The surface this nanobody covered was mostly the open face of a β-sheet, where hydrophobic side chains lay among polar and charged ones, with a stretch of the C-terminal tail alongside. It belongs to a putative sigma-54 modulation protein from Vibrio caribbeanicus.

Target sequence: MKINITGKNIEVTSAIRTHIESKFKKLEKWQADIISCQTSFCEEPNKQKKFEAIITVPKGQLFASAVNDDLYIAVNEVEQKLERQLNKLRHKPEARRTDKPELFEETE

Starting nanobody: QVQLQESGGGLVQAGGSLRLSCAASGSISSFYAMTWYRQAPGKQREWVATMFSGGSTNYASSVEGRFTLSRDNAKNTVYLQMNSLKPEDTAVYYCNLILGRTAYWGQGTQVTVSS

Residues are numbered sequentially along each chain, not by an antibody scheme, and all mutations were made in the binder. Nothing here was measured: the structures were predicted, and each effect on binding was a computational judgement of the modelled interface. Each design was built on the best one so far, its parent, and compared with it.

With Thr50 to Lys in CDR2 and Gly100 to Lys in CDR3, the binder was predicted to hold the target far less firmly. Thr50 had only grazed the target's Gln38 and Ile54, and Gly100 the tail's Phe104. The variant had no reliable binding position. A long, charged lysine may have been hard to fit against the sheet, though either mutation could have been responsible.

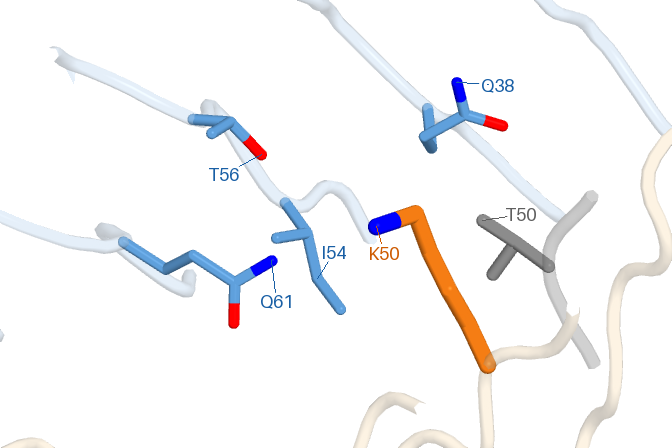
Thr50 to Lys near the target's Gln38, Ile54, Thr56 and Gln61, with the old side chain gray, the new one orange and target residues blue. Here and below, any dashes link polar atoms that lie close in one sampled model; the description keeps to bonds found in a majority of the models.

Predicted binding with Phe52 to Ile and Ser53 to Asn, both in CDR2, worsened sharply. The Phe52 ring had lain across the target's Gln38, Thr39, Ser40, Glu52 and Ile54, while Ser53 just brushed the target's Glu52. No convincing complex formed. Isoleucine is hydrophobic too, but it probably could not replace such a broad, flat surface.

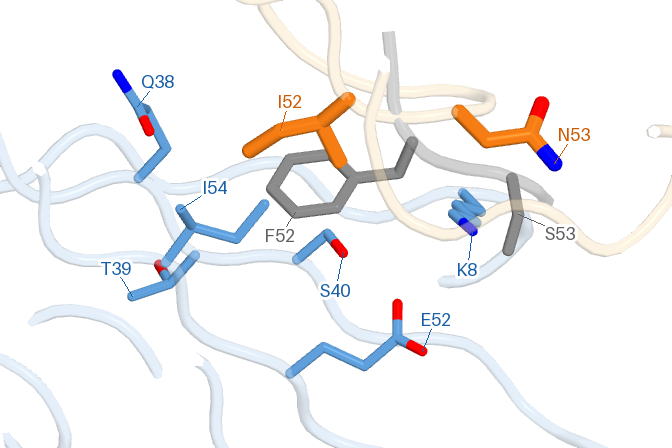
Phe52 to Ile and Ser53 to Asn, with the target's Lys8, Gln38, Ser40, Glu52 and Ile54.

For the design with Phe52 to Ser and Thr57 to Leu, computed affinity fell steeply. Thr57, also in CDR2, had made only glancing contact with the target's Thr6. The binder could no longer be placed with any certainty, and the likelier cause was serine, which would leave most of the ring's footprint bare.

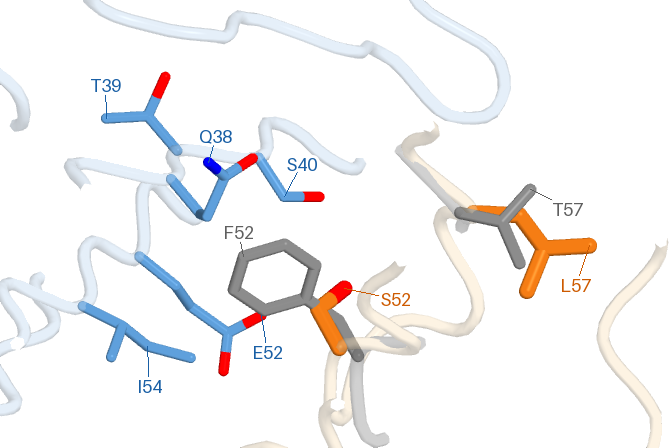
Phe52 to Ser and Thr57 to Leu, overlaid on the parent's pose, with the target's Gln38, Ser40, Glu52 and Ile54.

With Phe52 to Leu and Gly55 to Thr, the modelled binder held on far less firmly and found no settled position. Gly55 had sat in CDR2 at the edge of the target's Lys8. Threonine might have strained a turn that suited glycine, but the recurring feature of these CDR2 designs was the missing aromatic ring.

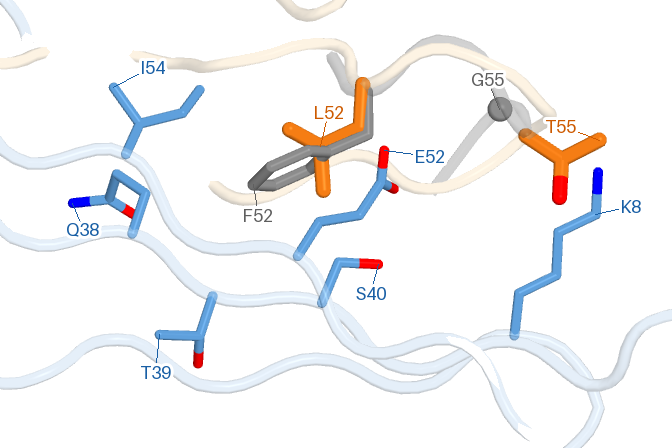
Phe52 to Leu and Gly55 to Thr, overlaid on the parent's pose, with the target's Lys8, Gln38, Ser40 and Ile54.

Binding with Tyr32 to Trp in CDR1 and Asn58 to Tyr in CDR2 was predicted to be much worse. Tyr32 had rested against the target's Phe63. Asn58 had touched the target's Thr6 and hydrogen-bonded to its Gln38 and the backbone of Thr39. The variant gave no dependable complex, perhaps because a bulky ring could not take over from a compact amide in that polar spot.

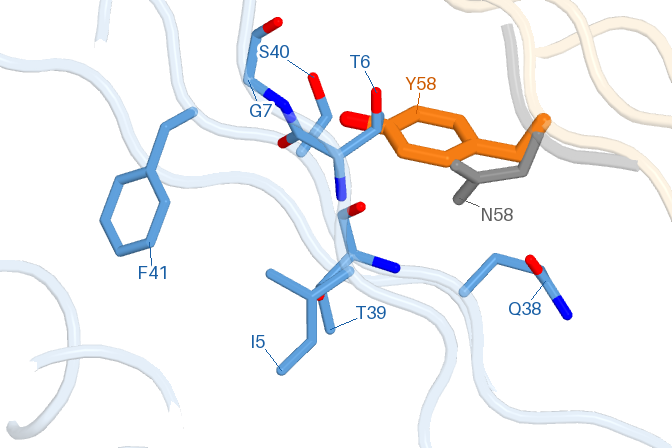
Asn58 to Tyr, overlaid on the parent's pose, with the target's Thr6, Gln38, Thr39 and Ser40.

For the design with Gly100 to Tyr and Thr102 to Val, both in CDR3, expected affinity stayed about level. Both original residues had skimmed the target's Phe104. The tyrosine found no lasting partner and the valine only brushed the target's Leu103, so the extra hydrophobic surface apparently went unused. The parent was kept.

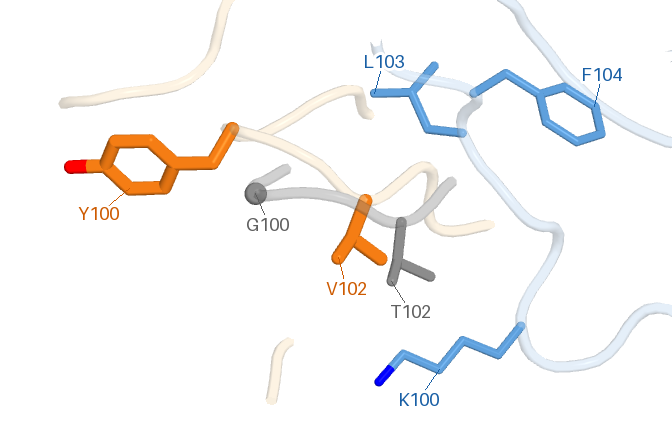
Gly100 to Tyr and Thr102 to Val, with the target's Lys100, Leu103 and Phe104.

With Asn58 to Lys and, in CDR3, Arg101 to Phe, the predicted grip was far weaker. Arg101 had leaned on the target's Phe104 and formed a salt bridge with its Glu106. Phenylalanine cannot pair with a charge, and lysine cannot accept hydrogen bonds as the Asn58 side chain could. Either loss might explain why no credible binding position emerged.

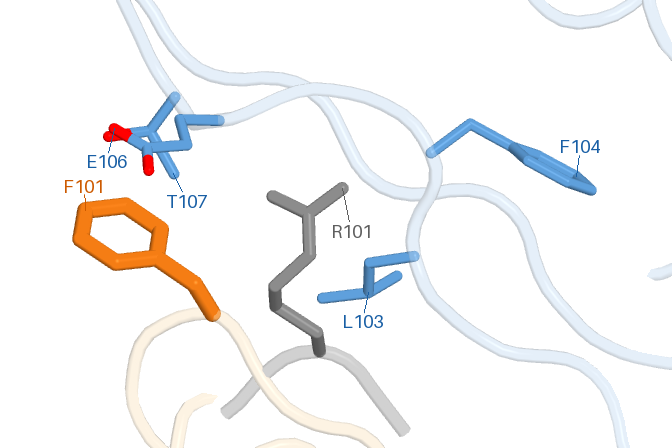
Arg101 to Phe, with the target's Leu103, Phe104, Glu106 and Thr107.

Computed binding with Thr57 to Leu and, in CDR3, Ile98 to Leu held roughly steady. Leu57 grazed the target's Thr6 just as threonine had. Ile98 had sat against the target's Ile54 and Gln61, whereas Leu98 met its Phe63 and the binder shifted position. One hydrophobic contact seemed to stand in for another, and the parent stayed. The result also pointed back to Ser52 as the trouble in the earlier design containing Leu57.

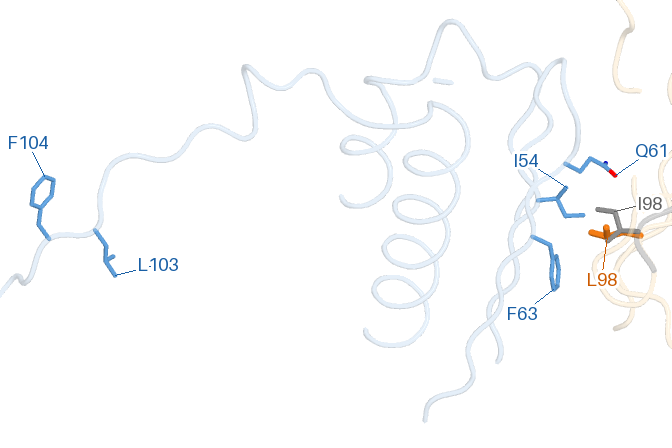
Ile98 to Leu, with the target's Ile54, Gln61, Phe63, Leu103 and Phe104.

For the design with Tyr32 to Lys and Thr102 to Arg, predicted affinity rose. Lys32 lay against the target's Phe63 as tyrosine had, and Arg102 only skimmed the target's Leu103, in place of threonine's light touch on Phe104. These contacts did not explain the gain, although added positive charge may have suited the glutamate-rich tail. Both mutations were carried forward in the new parent.

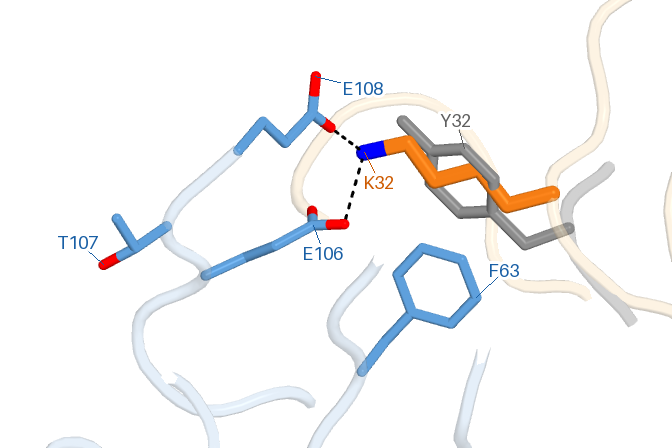
Tyr32 to Lys, with the target's Phe63, Glu106, Thr107 and Glu108.

With Thr57 to Arg and Ile98 to Val, the binder was expected to hold about as firmly as before. Arg57 made no consistent contact. In this parent Ile98 reached the target's Ile54, Phe63 and Leu103, and the shorter valine kept only Phe63. CDR2 lost its backbone hydrogen bond to the target's Lys8 but gained bonds to the target's Glu52 and Thr6, which may have evened things out. Neither mutation was kept.

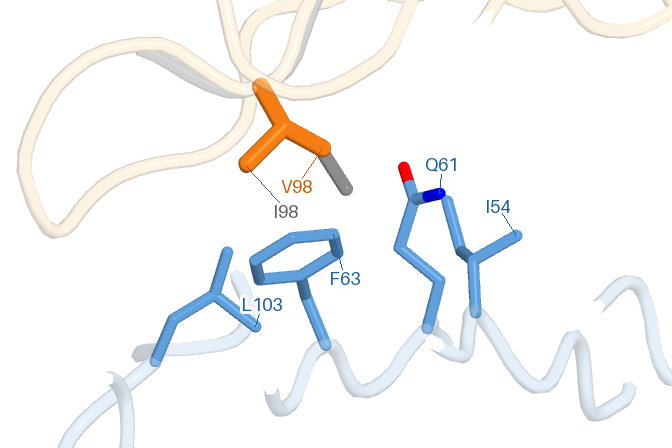
Ile98 to Val, with the target's Ile54, Gln61, Phe63 and Leu103.

Modelled binding with Phe52 to Trp and Asn58 to Gln improved greatly. The larger ring covered everything phenylalanine had and extended to the target's Ala53. Gln58 stayed against the target's Thr6 and Gln38, trading asparagine's hydrogen bonds for one to the backbone of Asn4.

The surroundings adjusted too. The binder's Thr50 gained a hydrogen bond to the target's Gln38, while its Ala103 and framework Trp105 settled against the target's Gln61 and Thr56, respectively. Some contacts went, including the bond from the binder's Ser56 to the target's Ser40. Both mutations enlarged a side chain while preserving its character, which plausibly seated the binder better, and together they made the new parent.

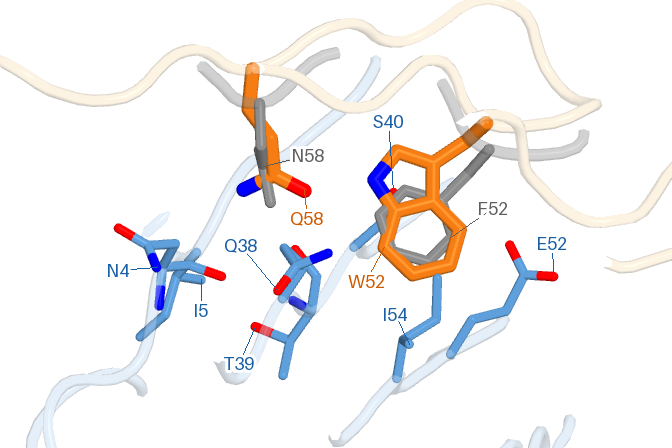
Phe52 to Trp and Asn58 to Gln, with the target's Asn4, Gln38, Thr39, Ser40, Glu52 and Ile54.

For the design with Ile98 to Val and Arg102 to Ser, computed affinity fell. Ile98 now spanned the target's Ile54, Gln61, Phe63 and Leu103, and valine again retained only Phe63. Ser102 brushed the target's Leu103 as arginine had, and the binder's Thr50 lost its hydrogen bond. Valine had been tolerated in the previous parent, so the cost may have come from the changed setting, the lost positive charge, or both.

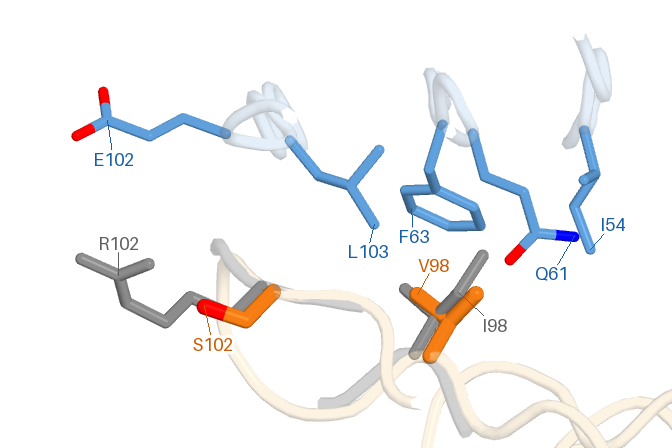
Ile98 to Val and Arg102 to Ser, with the target's Ile54, Gln61, Phe63 and Leu103.

With Ser53 to Asp and Arg101 to Tyr, the binder was predicted to hold less firmly. Ser53 had had no regular partner, but aspartate put a negative charge close to the target's Glu52. Arg101, which in this parent lay against the target's Glu105, gave way to a ring that only grazed the tail's Leu103 and Glu108. The Thr50 hydrogen bond went as well. Both mutations made the binder more negative near acidic residues, a plausible reason for the decline.

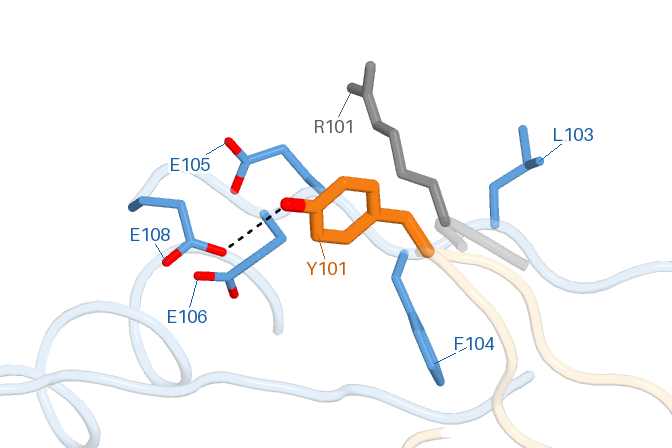
Arg101 to Tyr, with the target's Leu103, Phe104, Glu105, Glu106 and Glu108.

Expected binding with Trp52 to Gly and Ile98 to Asp worsened drastically, and no trustworthy complex remained. Glycine removed the ring that had covered the sheet, and aspartate put a charge where isoleucine had nestled among the target's Ile54, Phe63 and Leu103. Either could have been enough.

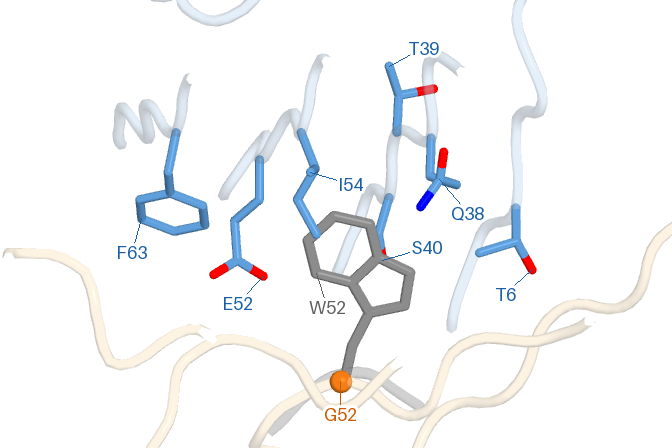
Trp52 to Gly, overlaid on the parent's pose, with the target's Gln38, Thr39, Ser40, Glu52 and Ile54.

For the design with Trp52 to Phe and Gly54 to Asp, predicted affinity dropped a long way. In CDR2, Asp54 kept glycine's backbone hydrogen bond to the target's Lys8 and added contact with that residue. Phenylalanine, however, no longer reached the target's Ala53. The contacts that the binder's Thr50, Ala103 and Trp105 had gained alongside tryptophan disappeared, and the return of some older ones evidently did not compensate.

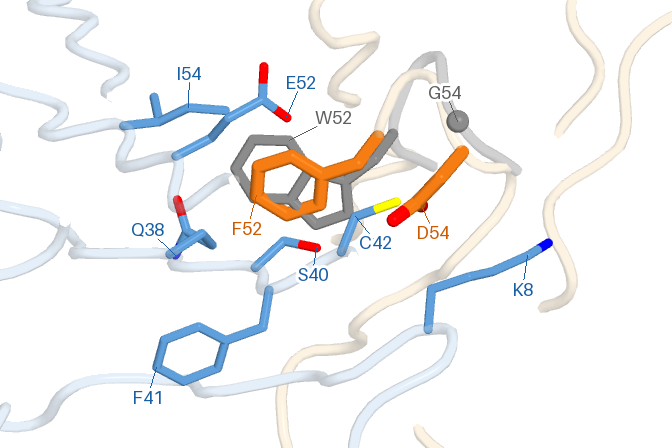
Trp52 to Phe and Gly54 to Asp, with the target's Lys8, Gln38, Ser40, Glu52 and Ile54.

With Trp52 to Phe and Ile98 to Leu, the computed hold was much weaker. Leu98 kept the target's Ile54, Gln61 and Phe63 and gave up only Leu103. Phenylalanine again fell short of the target's Ala53, and the same supporting contacts vanished. Since Leu98 had been tolerated in an earlier design, the smaller ring was the stronger suspect.

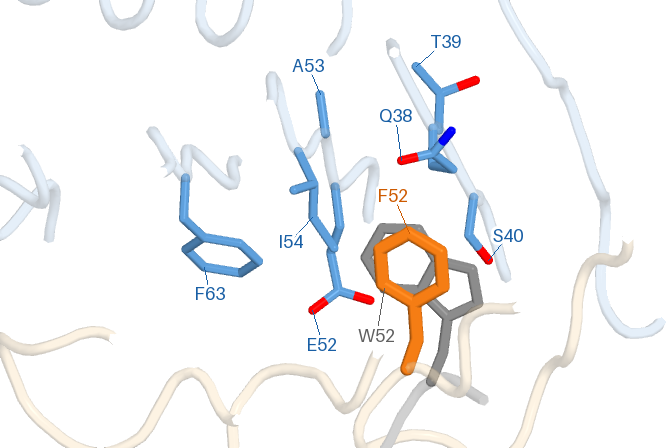
Trp52 to Phe, with the target's Gln38, Thr39, Ser40, Glu52, Ala53, Ile54 and Phe63.

Binding with Trp52 to Phe and Gln58 to Glu was predicted to worsen greatly. Glu58 remained well engaged, lying against the target's Asn4, Thr6 and Gln38 and hydrogen-bonding to the backbone of Ile5 and Thr39 instead of Asn4. Yet the target's Ala53 was again out of reach, and the binder's Thr50 lost its bond. Going back to phenylalanine had now cost heavily with three different companion mutations, strongly suggesting that tryptophan mattered, though it was never tested alone.

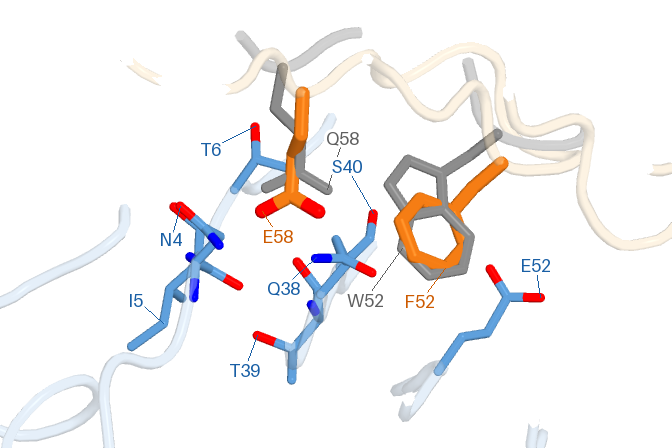
Trp52 to Phe and Gln58 to Glu, with the target's Asn4, Ile5, Thr6, Gln38, Thr39 and Ser40.

For the design with Trp52 to Ala and Gly100 to Met, modelled affinity fell sharply and the binder had no clear resting place. Gly100 had only skirted the target's Leu103, and that position had earlier accommodated tyrosine. The probable cause was alanine, whose methyl group could cover little of the surface beneath the tryptophan.

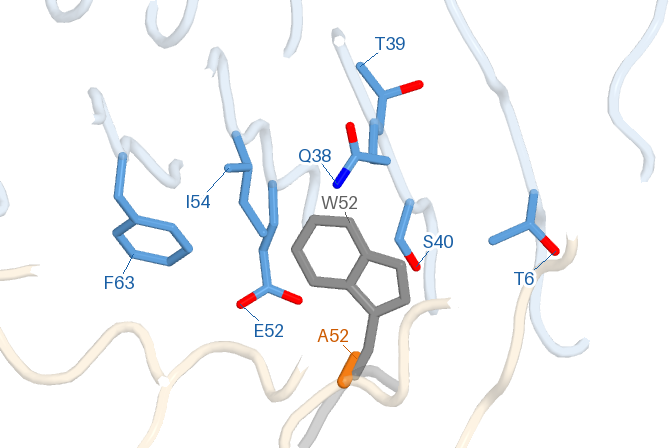
Trp52 to Ala, overlaid on the parent's pose, with the target's Gln38, Thr39, Ser40, Glu52 and Ile54.

The best design overall carried Tyr32 to Lys, Phe52 to Trp, Asn58 to Gln and Thr102 to Arg. It was predicted to bind far better than the starting nanobody, with a confidently modelled interface.

Final nanobody: QVQLQESGGGLVQAGGSLRLSCAASGSISSFKAMTWYRQAPGKQREWVATMWSGGSTQYASSVEGRFTLSRDNAKNTVYLQMNSLKPEDTAVYYCNLILGRRAYWGQGTQVTVSS

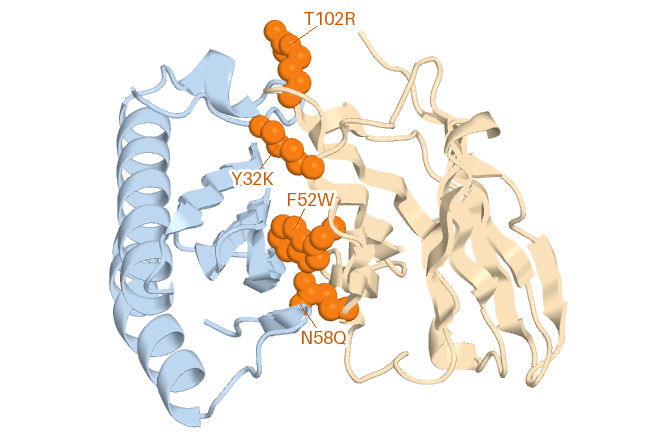
The whole final complex, with the target pale blue, the binder pale orange and the side chains that differ from the start as orange spheres.

On this target, the predictions favored above all a large aromatic side chain at binder position 52, preferably tryptophan, spread over the target's Gln38 to Ser40 and Glu52 to Ile54. Next to it they favored an amide at binder position 58, glutamine in the best design, within reach of the target's backbone, and a small polar threonine at 50 to bond with the target's Gln38. Binder position 98 suited an aliphatic residue, with isoleucine reaching across the target's Ile54, Gln61, Phe63 and Leu103. Positive charge at binder positions 32, 101 and 102 went with better predicted binding, though no single charge was isolated.

Several unmutated binder residues completed the modelled interface. Framework Tyr37 and Trp105 met the target's Thr56, framework Trp47 covered its Asn4, Ser36 and Gln38, and Asn96 and the Gly54 backbone hydrogen-bonded to its Gln61 and Lys8, respectively. Binder positions 57 and 100 offered little to gain.

The predictions argued most clearly against shrinking the ring at binder position 52. With less certainty, since the mutations came in pairs, they also disfavored lysine at 50, tyrosine or lysine at 58, aspartate at 53 or 98, and the loss of the arginines near the target's acidic tail.